User: The target is a metal dependent phosphohydrolase from Frankiaceae.

Target sequence: MRPEPGIAATESFAAEMHAGQLDKAGEEYIGHPLRVCATVGRTAAAAGVDPVHAQLAALLHDVVEDTPVTLANLAERGYSPQVVATVDALTKRPEEPVRDYLARVAADPAAVVVKHADMADNSDPVRLGRLPAEEADRLTRRYVARRAMLDELVVERAATPPGRHGSG

Starting nanobody, numbered sequentially along its chain: EVQLVESGGGLVQAGGSLRLFCAASGFDFSIFAMAWLRQAPGKRREWVALISADGTTSYADSVKDRFTISRDNAKNTVSLQMNSLKPEDTAIYFCARVFTIKDVLWGQGTQVTVSS

This is the structural model for those sequences.
């Protein structure tokens, strides 16, 4: 049985898989998962999520979507079923409506933590400022709408009150 | 300890206005979405207004253009301005801190009653 790869090993793996890929501003793509990983390291505990679980998922969150790596390949490398399931939730499927995708994210607490950090990085004003103004405006509006949709999906799922009141 | 305390509920005539407040303590308010939900007698709890950590607002169709959610990160408060109230708005209103489905924190609620 292989031990689960740690954060440092996963950083190296993601960097290898994303090698040669660029973001919309022409910077090396690996910078995005690294920044998302740093953010979830700060935010996961407040959400009741294991920071290591969220950090591994953050580093891997685009590996299946943007490289030849499969979920089965991640399991073979020793990632836990929980980490693999979170990466699956974060991987948009072909032809999947955005709301259906974000509903899968909303169902996995670690995926929610990663997706918020992912959207924050993609809509960072400094990084958007490197793009043509029209493109930056479109991306800003997209991520405003997607953040609101994710928050709505979380609150819809959580509308059942906590168990502090008995059934009546 | 983490707390949400709602206030501002009461009895109001149809067509009137009311402002609800929620005071938050014990956590880093600025990183969470905040929501107002309501539960009428015999009905499931439903969300009515949400404000994301970045200030983006959204509303259920039934309250759109009548209710306004706002937040004050310096005071750790969220409020709900409710205008043009209708008898169907009668409910217990709950403030909620929203992040993941396993970490939603609820207040005890405040009663709003709209008489015809």
């Amino acid at each position: 049985m292989r031990p689960e790869p740690g954060i440092a090993a996963t950083e190296s793996f993601a960097a290898e898989m994303h090698a040669g890929q660029l973001d919309k501003a022409g910077e090396e793509y690996i910078g995005h998962p690294l920044r998302v990983c740093a953010t979830v390291g700060r935010t996961a505990a407040a959400a009741g999520v294991d920071p290591v679980h969220a950090q591994l998922a953050a580093l891997l969150h685009d590996v299946v979507e943007d490289t030849p790596v499969t979920l089965a390949n991640l399991a073979e490398r020793g990632y836990s079923p929980q980490v693999v399931a979170t990466v699956d939730a974060l991987t948009k499927r072909p032809e999947e409506p955005v709301r259906d995708y974000l509903a899968r994210v909303a169902a996995d607490p670690a995926a929610v933590v990663v997706k918020h950090a992912d959207m924050a990085d993609n809509s960072d004003p400094v990084r958007l400022g490197r793009l043509p103004a029209e493109e930056a405006d479109r991306l800003t509006r997209r991520y405003v709408a997607r953040r609101a949709m994710l928050d709505e999906l979380v609150v819809e799922r959580a509308a059942t009150p906590p168990g502090r009141h008995g059934s009546g | 300890e983490v707390q949400l305390v709602e206030s501002g509920g009461g009895l109001v005539q149809a067509g009137g206005s009311l402002r609800l407040f929620c005071a938050a303590s014990g956590f880093d308010f600025s990183i969470f979405a905040m929501a107002w939900l309501r539960q009428a007698p015999g009905k499931r709890r439903e969300w009515v207004a949400l404000i994301s950590a970045d200030g983006t607002t959204s509303y259920a169709d039934s309250v759109k253009d009548r209710f306004t959610i706002s937040r004050d990160n310096a005071k750790n408060t969220v409020s709900l301005q409710m205008n043009s109230l209708k008898p169907e708005d009668t409910a217990i209103y709950f403030c909620a801190r929203v992040f993941t489905i396993k970490d939603v924190l609820w207040g005890q609620g405040t009663q709003v009653t709209v008489s015809s």

Expert: Every structure and binding outcome discussed here is computed rather than measured.

User: What do T100H and I101F in the nanobody's CDR3 do together?

Expert: Predicted affinity is lower, so the starting sequence remains the working design. H100 keeps threonine's contacts with target P109 and V112 and adds a hydrogen bond to the A47 backbone. F101 reaches further across the target but loses V154, while binder R45 and W106 lose target A159. The larger rings may shift the binder, though neither edit is isolated.

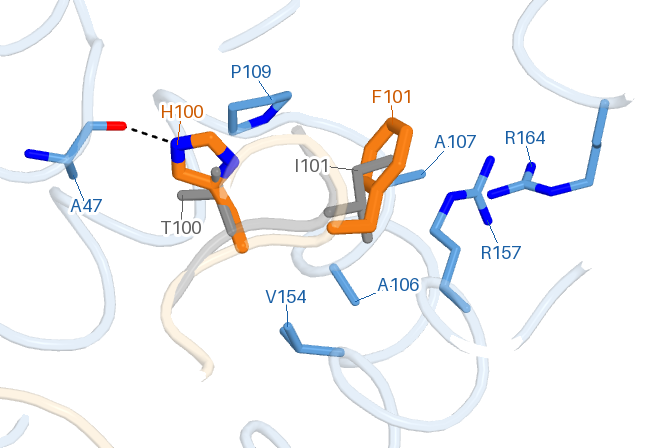
T100H and I101F near target A47, P109 and R157, with old side chains gray, new ones orange and target residues blue. Here and below, any dashes link polar atoms that lie close in one sampled model; the text goes by what most predictions agree on, which may be fewer bonds.

User: What about L50F in the framework?

Expert: The predicted effect is strongly negative, and leucine stays. L50 rests against target D151 and V155, whereas the mutant has no reliably modelled binding position. A rigid aromatic ring may be too bulky against this helix.

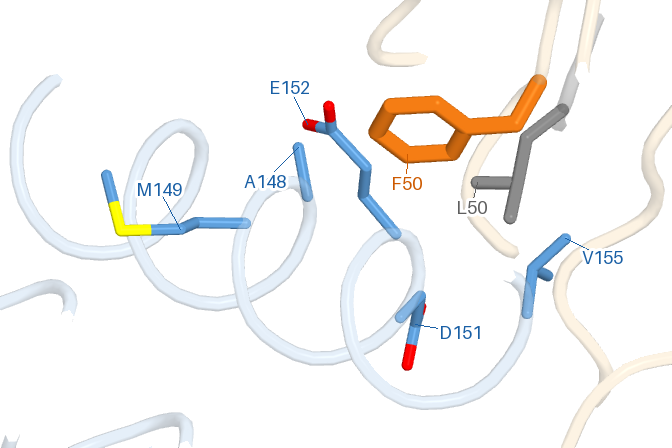
L50F beside target D151, E152 and V155.

User: How does S52K in CDR2 fare with I101V?

Expert: Predicted affinity is far lower, and both edits are dropped. Binder S52 hydrogen-bonds to target D151, and I101 touches target A107, V154 and R157. The mutant cannot be placed with confidence. Lysine could be too long for serine's spot despite the nearby acid, or valine too short for isoleucine's.

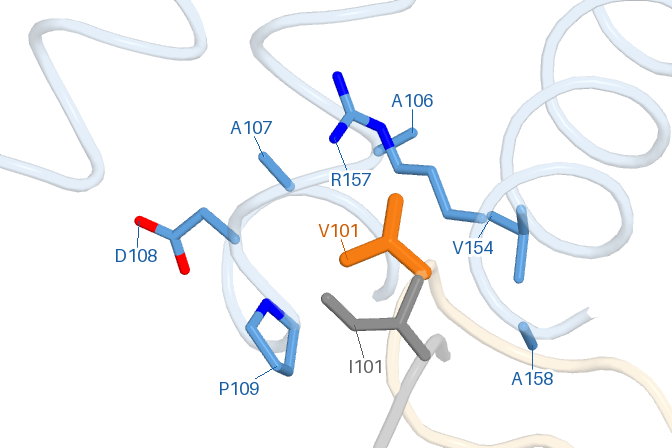
I101V overlaid on the working design's pose, near target A107, V154 and R157.

User: And I31F in CDR1?

Expert: The predicted effect is positive, and this mutant becomes the working design. The contacts do not explain why. I31 only grazes target A46, F31 has no consistent partner, and some framework contacts with target E156 and A159 disappear.

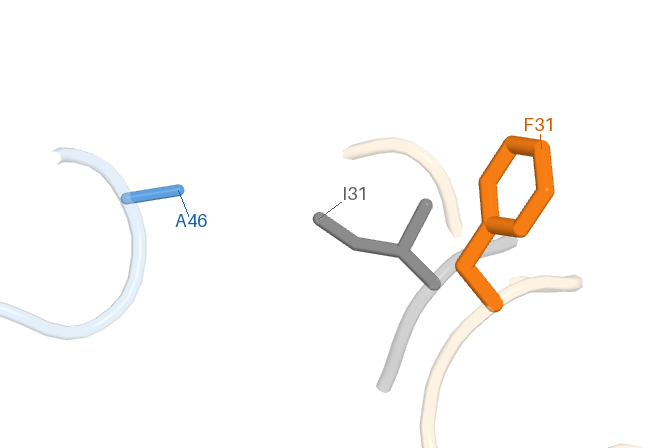
I31F beside target A46.

User: What happens with A33N in CDR1 plus D103S in CDR3?

Expert: Predicted affinity is higher, and both edits carry forward. N33 hydrogen-bonds to target D151, which alanine simply touched, while binder S52 loses its bond to that residue. S103 keeps aspartate's contact with target A47, and binder F31 and F32 now meet target A46. Either the new bond or removing a charge beside a nonpolar patch could help.

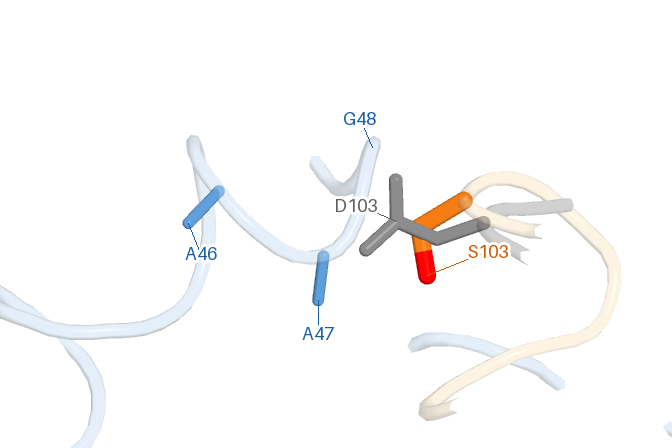
D103S next to target A46, A47 and G48.

User: What does combining L50I and T100S do?

Expert: It has a large negative predicted effect, so neither is kept. In the working design, L50 contacts target D151 and E152, while T100 bonds to the target's A47 backbone and lies against P109 and V112. The mutant yields no dependable complex. Moving a branch at 50 or removing a methyl at 100 may spoil a close fit.

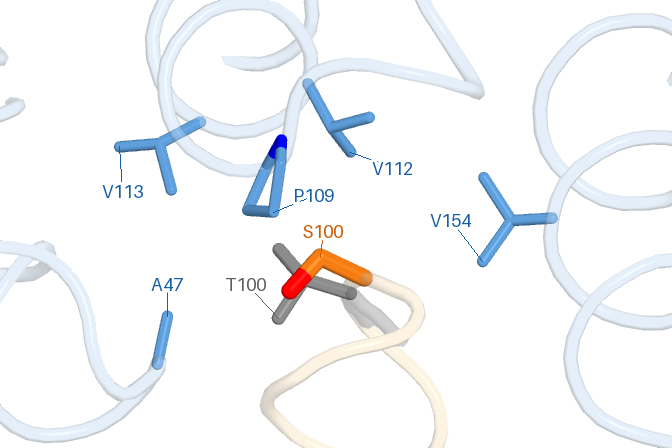
T100S among target A47, P109 and V112.

User: And S103T alone?

Expert: Predicted affinity is much lower, and serine stays. Threonine still touches target A47, but binder F32, L50 and I101 lose target A46, E152 and P109, respectively. Since serine and aspartate both fit here, threonine's branch near the backbone may be what nudges the binder aside.

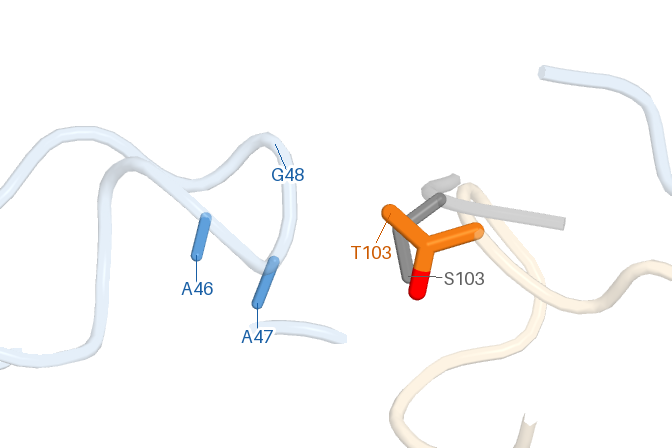
S103T beside target A46, A47 and G48.

User: What does V98I in CDR3 do?

Expert: Predicted affinity is about the same, so the working design keeps valine. Both side chains lie against target V155. The extra carbon finds no new partner, and binder V104 loses its contact with target A158.

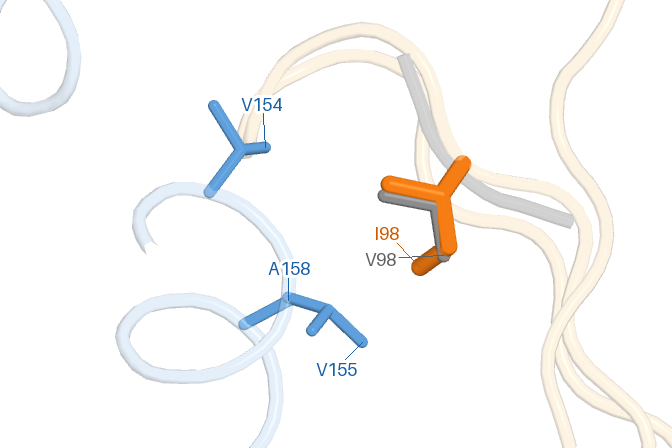
V98I near target V154, V155 and A158.

User: How about K102A, in the same loop?

Expert: The predicted effect is neutral, and lysine is retained. Alanine touches target G48 and P109 just as lysine does, suggesting that the long chain and its charge contribute little.

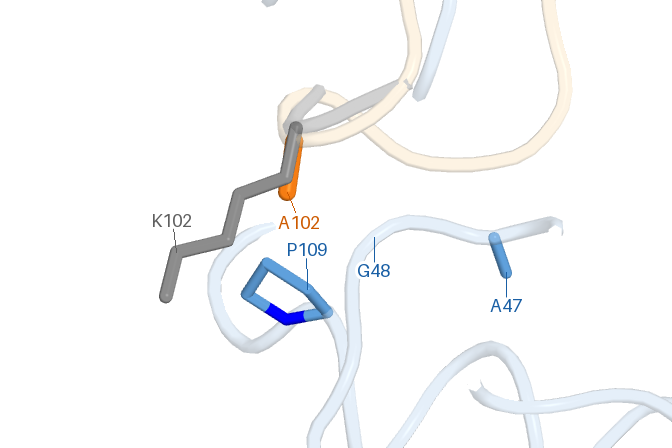
K102A beside target G48 and P109.

User: And K102W?

Expert: This mutant has far lower predicted affinity and is set aside. Tryptophan keeps the contact with target P109 but loses G48. With small alanine and flexible lysine both tolerated, the broad, rigid ring probably fits this spot poorly.

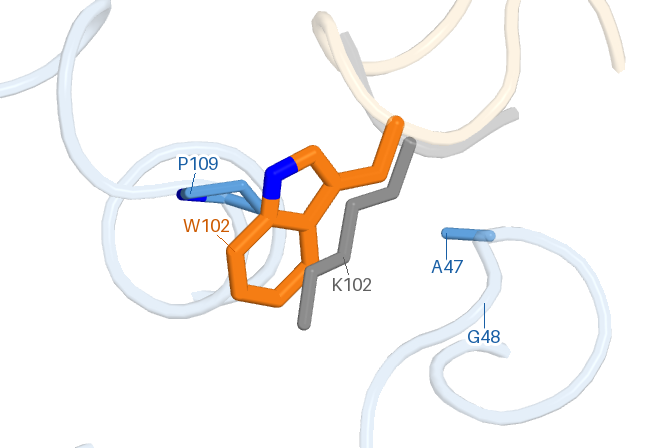
K102W near target A47, G48 and P109.

User: What about T100D with S103D?

Expert: The predicted effect is strongly negative, leaving the working design unchanged. Binder T100 and S103 both meet target A47, with T100 also against P109 and V112, but the mutant's placement is uncertain. Burying a carboxylate in such nonpolar surroundings is costly. The starting design accommodates D103, so D100 or the pair of charges is the likelier cause.

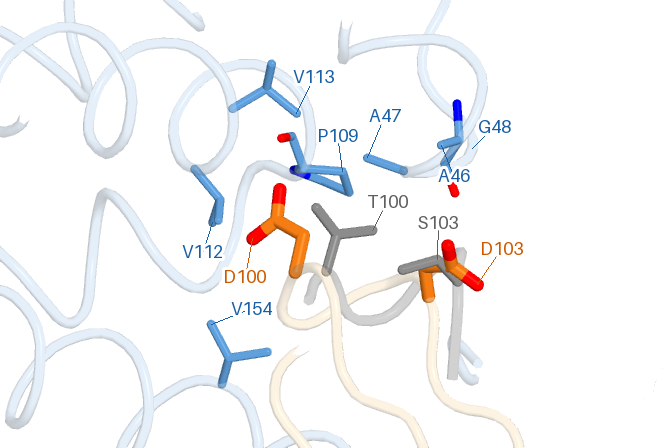
T100D and S103D overlaid on the working design's pose, near target A47, P109 and V112.

User: What comes of I101L?

Expert: Predicted affinity is higher, and L101 joins the working design. Isoleucine touches target P109 and R157, whereas leucine keeps R157 and trades P109 for A158. Binder F32 also slips away from target A46. Branching further from the backbone may let this hydrophobic side chain settle better against the helix carrying R157.

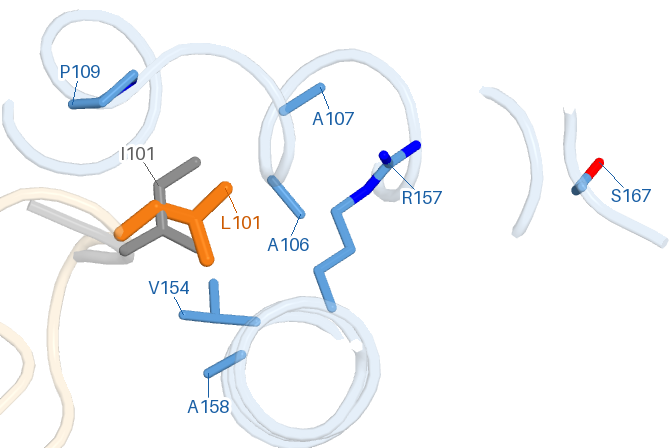
I101L among target P109, R157 and A158.

User: How do F32I in CDR1 and L50Q fare together?

Expert: Their predicted effect is large and negative, so both are discarded. Binder F32 only brushes target A46, while L50 sits against target D151 and E152. No trustworthy arrangement emerges for the mutant. The earlier results at 50 make the loss of leucine a plausible cause, although F32I may contribute.

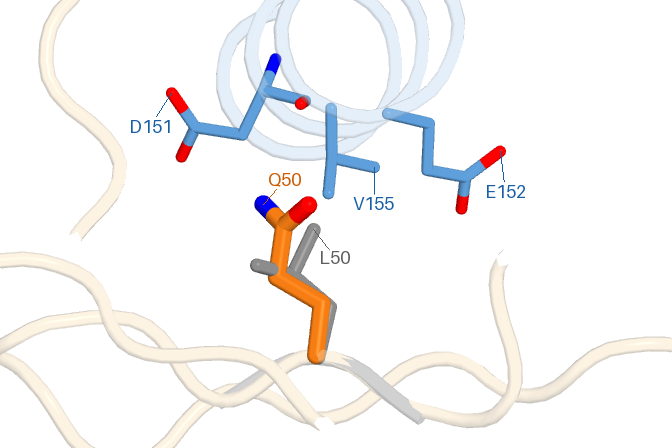
L50Q overlaid on the working design's pose, beside target D151, E152 and V155.

User: And L50R by itself?

Expert: Predicted affinity is far lower, and L50 remains. Arginine might seem suited to leucine's acidic neighbours, target D151 and E152, yet the mutant finds no convincing docking position. Leucine's size and shape apparently matter more here than an opposite charge.

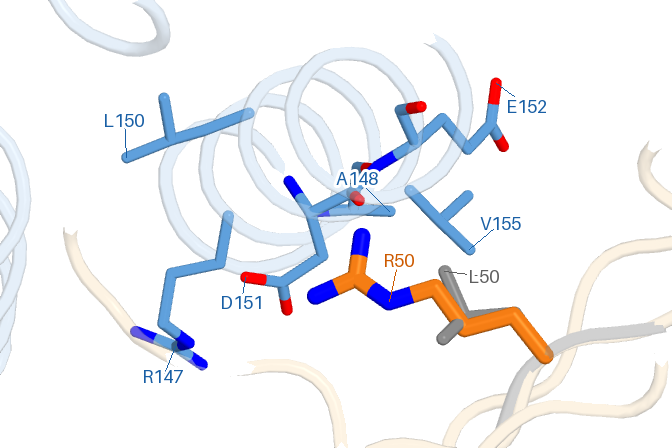
L50R near target D151, E152 and V155.

User: What happens when N33A accompanies V98I?

Expert: The predicted effect is positive, and both enter the working design. A33 gives up the hydrogen bond to target D151 but still touches it. Where V98 now only skims target V155, I98 rests on both V154 and V155. Binder T56 gains target V144, and binder F99 gains target V112 and V113. V98I was neutral earlier, so the gain may come from alanine, or from isoleucine fitting differently alongside A33 and L101.

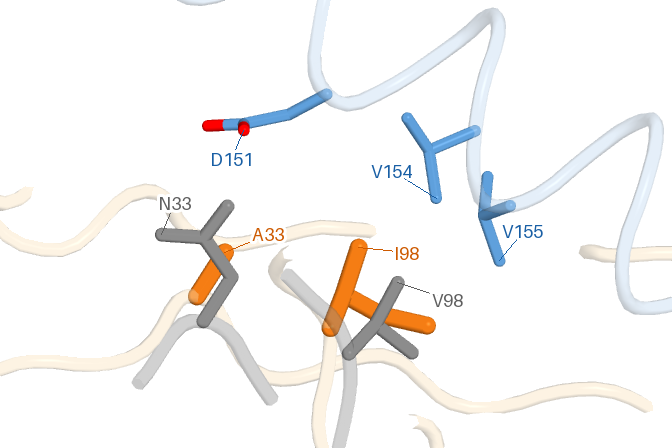
N33A and V98I beside target D151, V154 and V155.

User: Which design is best overall, and what does this target want from a binder?

Expert: The best is this working design, carrying I31F, V98I, I101L and D103S. Its predicted affinity is far higher than the starting design's, and its interface is modelled with confidence.

Final sequence: EVQLVESGGGLVQAGGSLRLFCAASGFDFSFFAMAWLRQAPGKRREWVALISADGTTSYADSVKDRFTISRDNAKNTVSLQMNSLKPEDTAIYFCARIFTLKSVLWGQGTQVTVSS

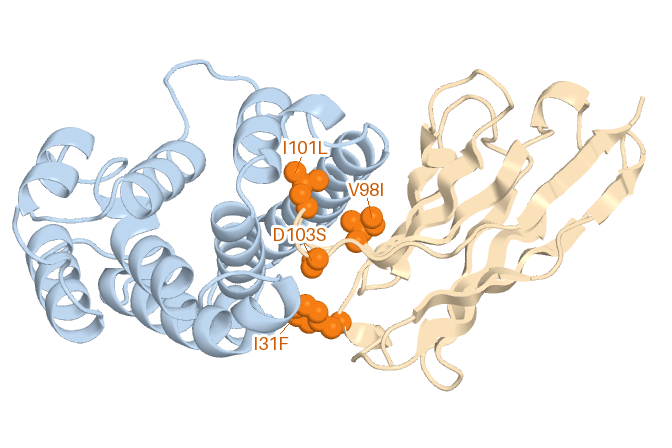
The whole final complex, with the target pale blue, the binder pale orange and side chains that differ from the start as orange spheres.

The predictions favor closely fitting aliphatic side chains along one target helix: binder L50 against D151 and E152, I98 against V154 and V155, and L101 against V154, R157 and A158. Framework L37, W47 and W106 extend this packing, and a small alanine suffices at 33. Polar contacts lie alongside, with binder S52 and S58 hydrogen-bonding to target D151 and E152, and binder D54 forming a salt bridge with target R147.

On the neighbouring nonpolar patch, they favor aromatic F31 against target T43 and A46, T100 bonded to the target's A47 backbone, and a small serine at 103. Binder F99, never edited, covers target A47, V112, V113 and H116, while position 102 accepts lysine or alanine.

The predictions argue against replacing L50, especially with phenylalanine or arginine, and against tryptophan at 102 or threonine at 103. Replacing T100 or putting lysine at 52 also looks unfavorable, though that evidence comes only from paired edits.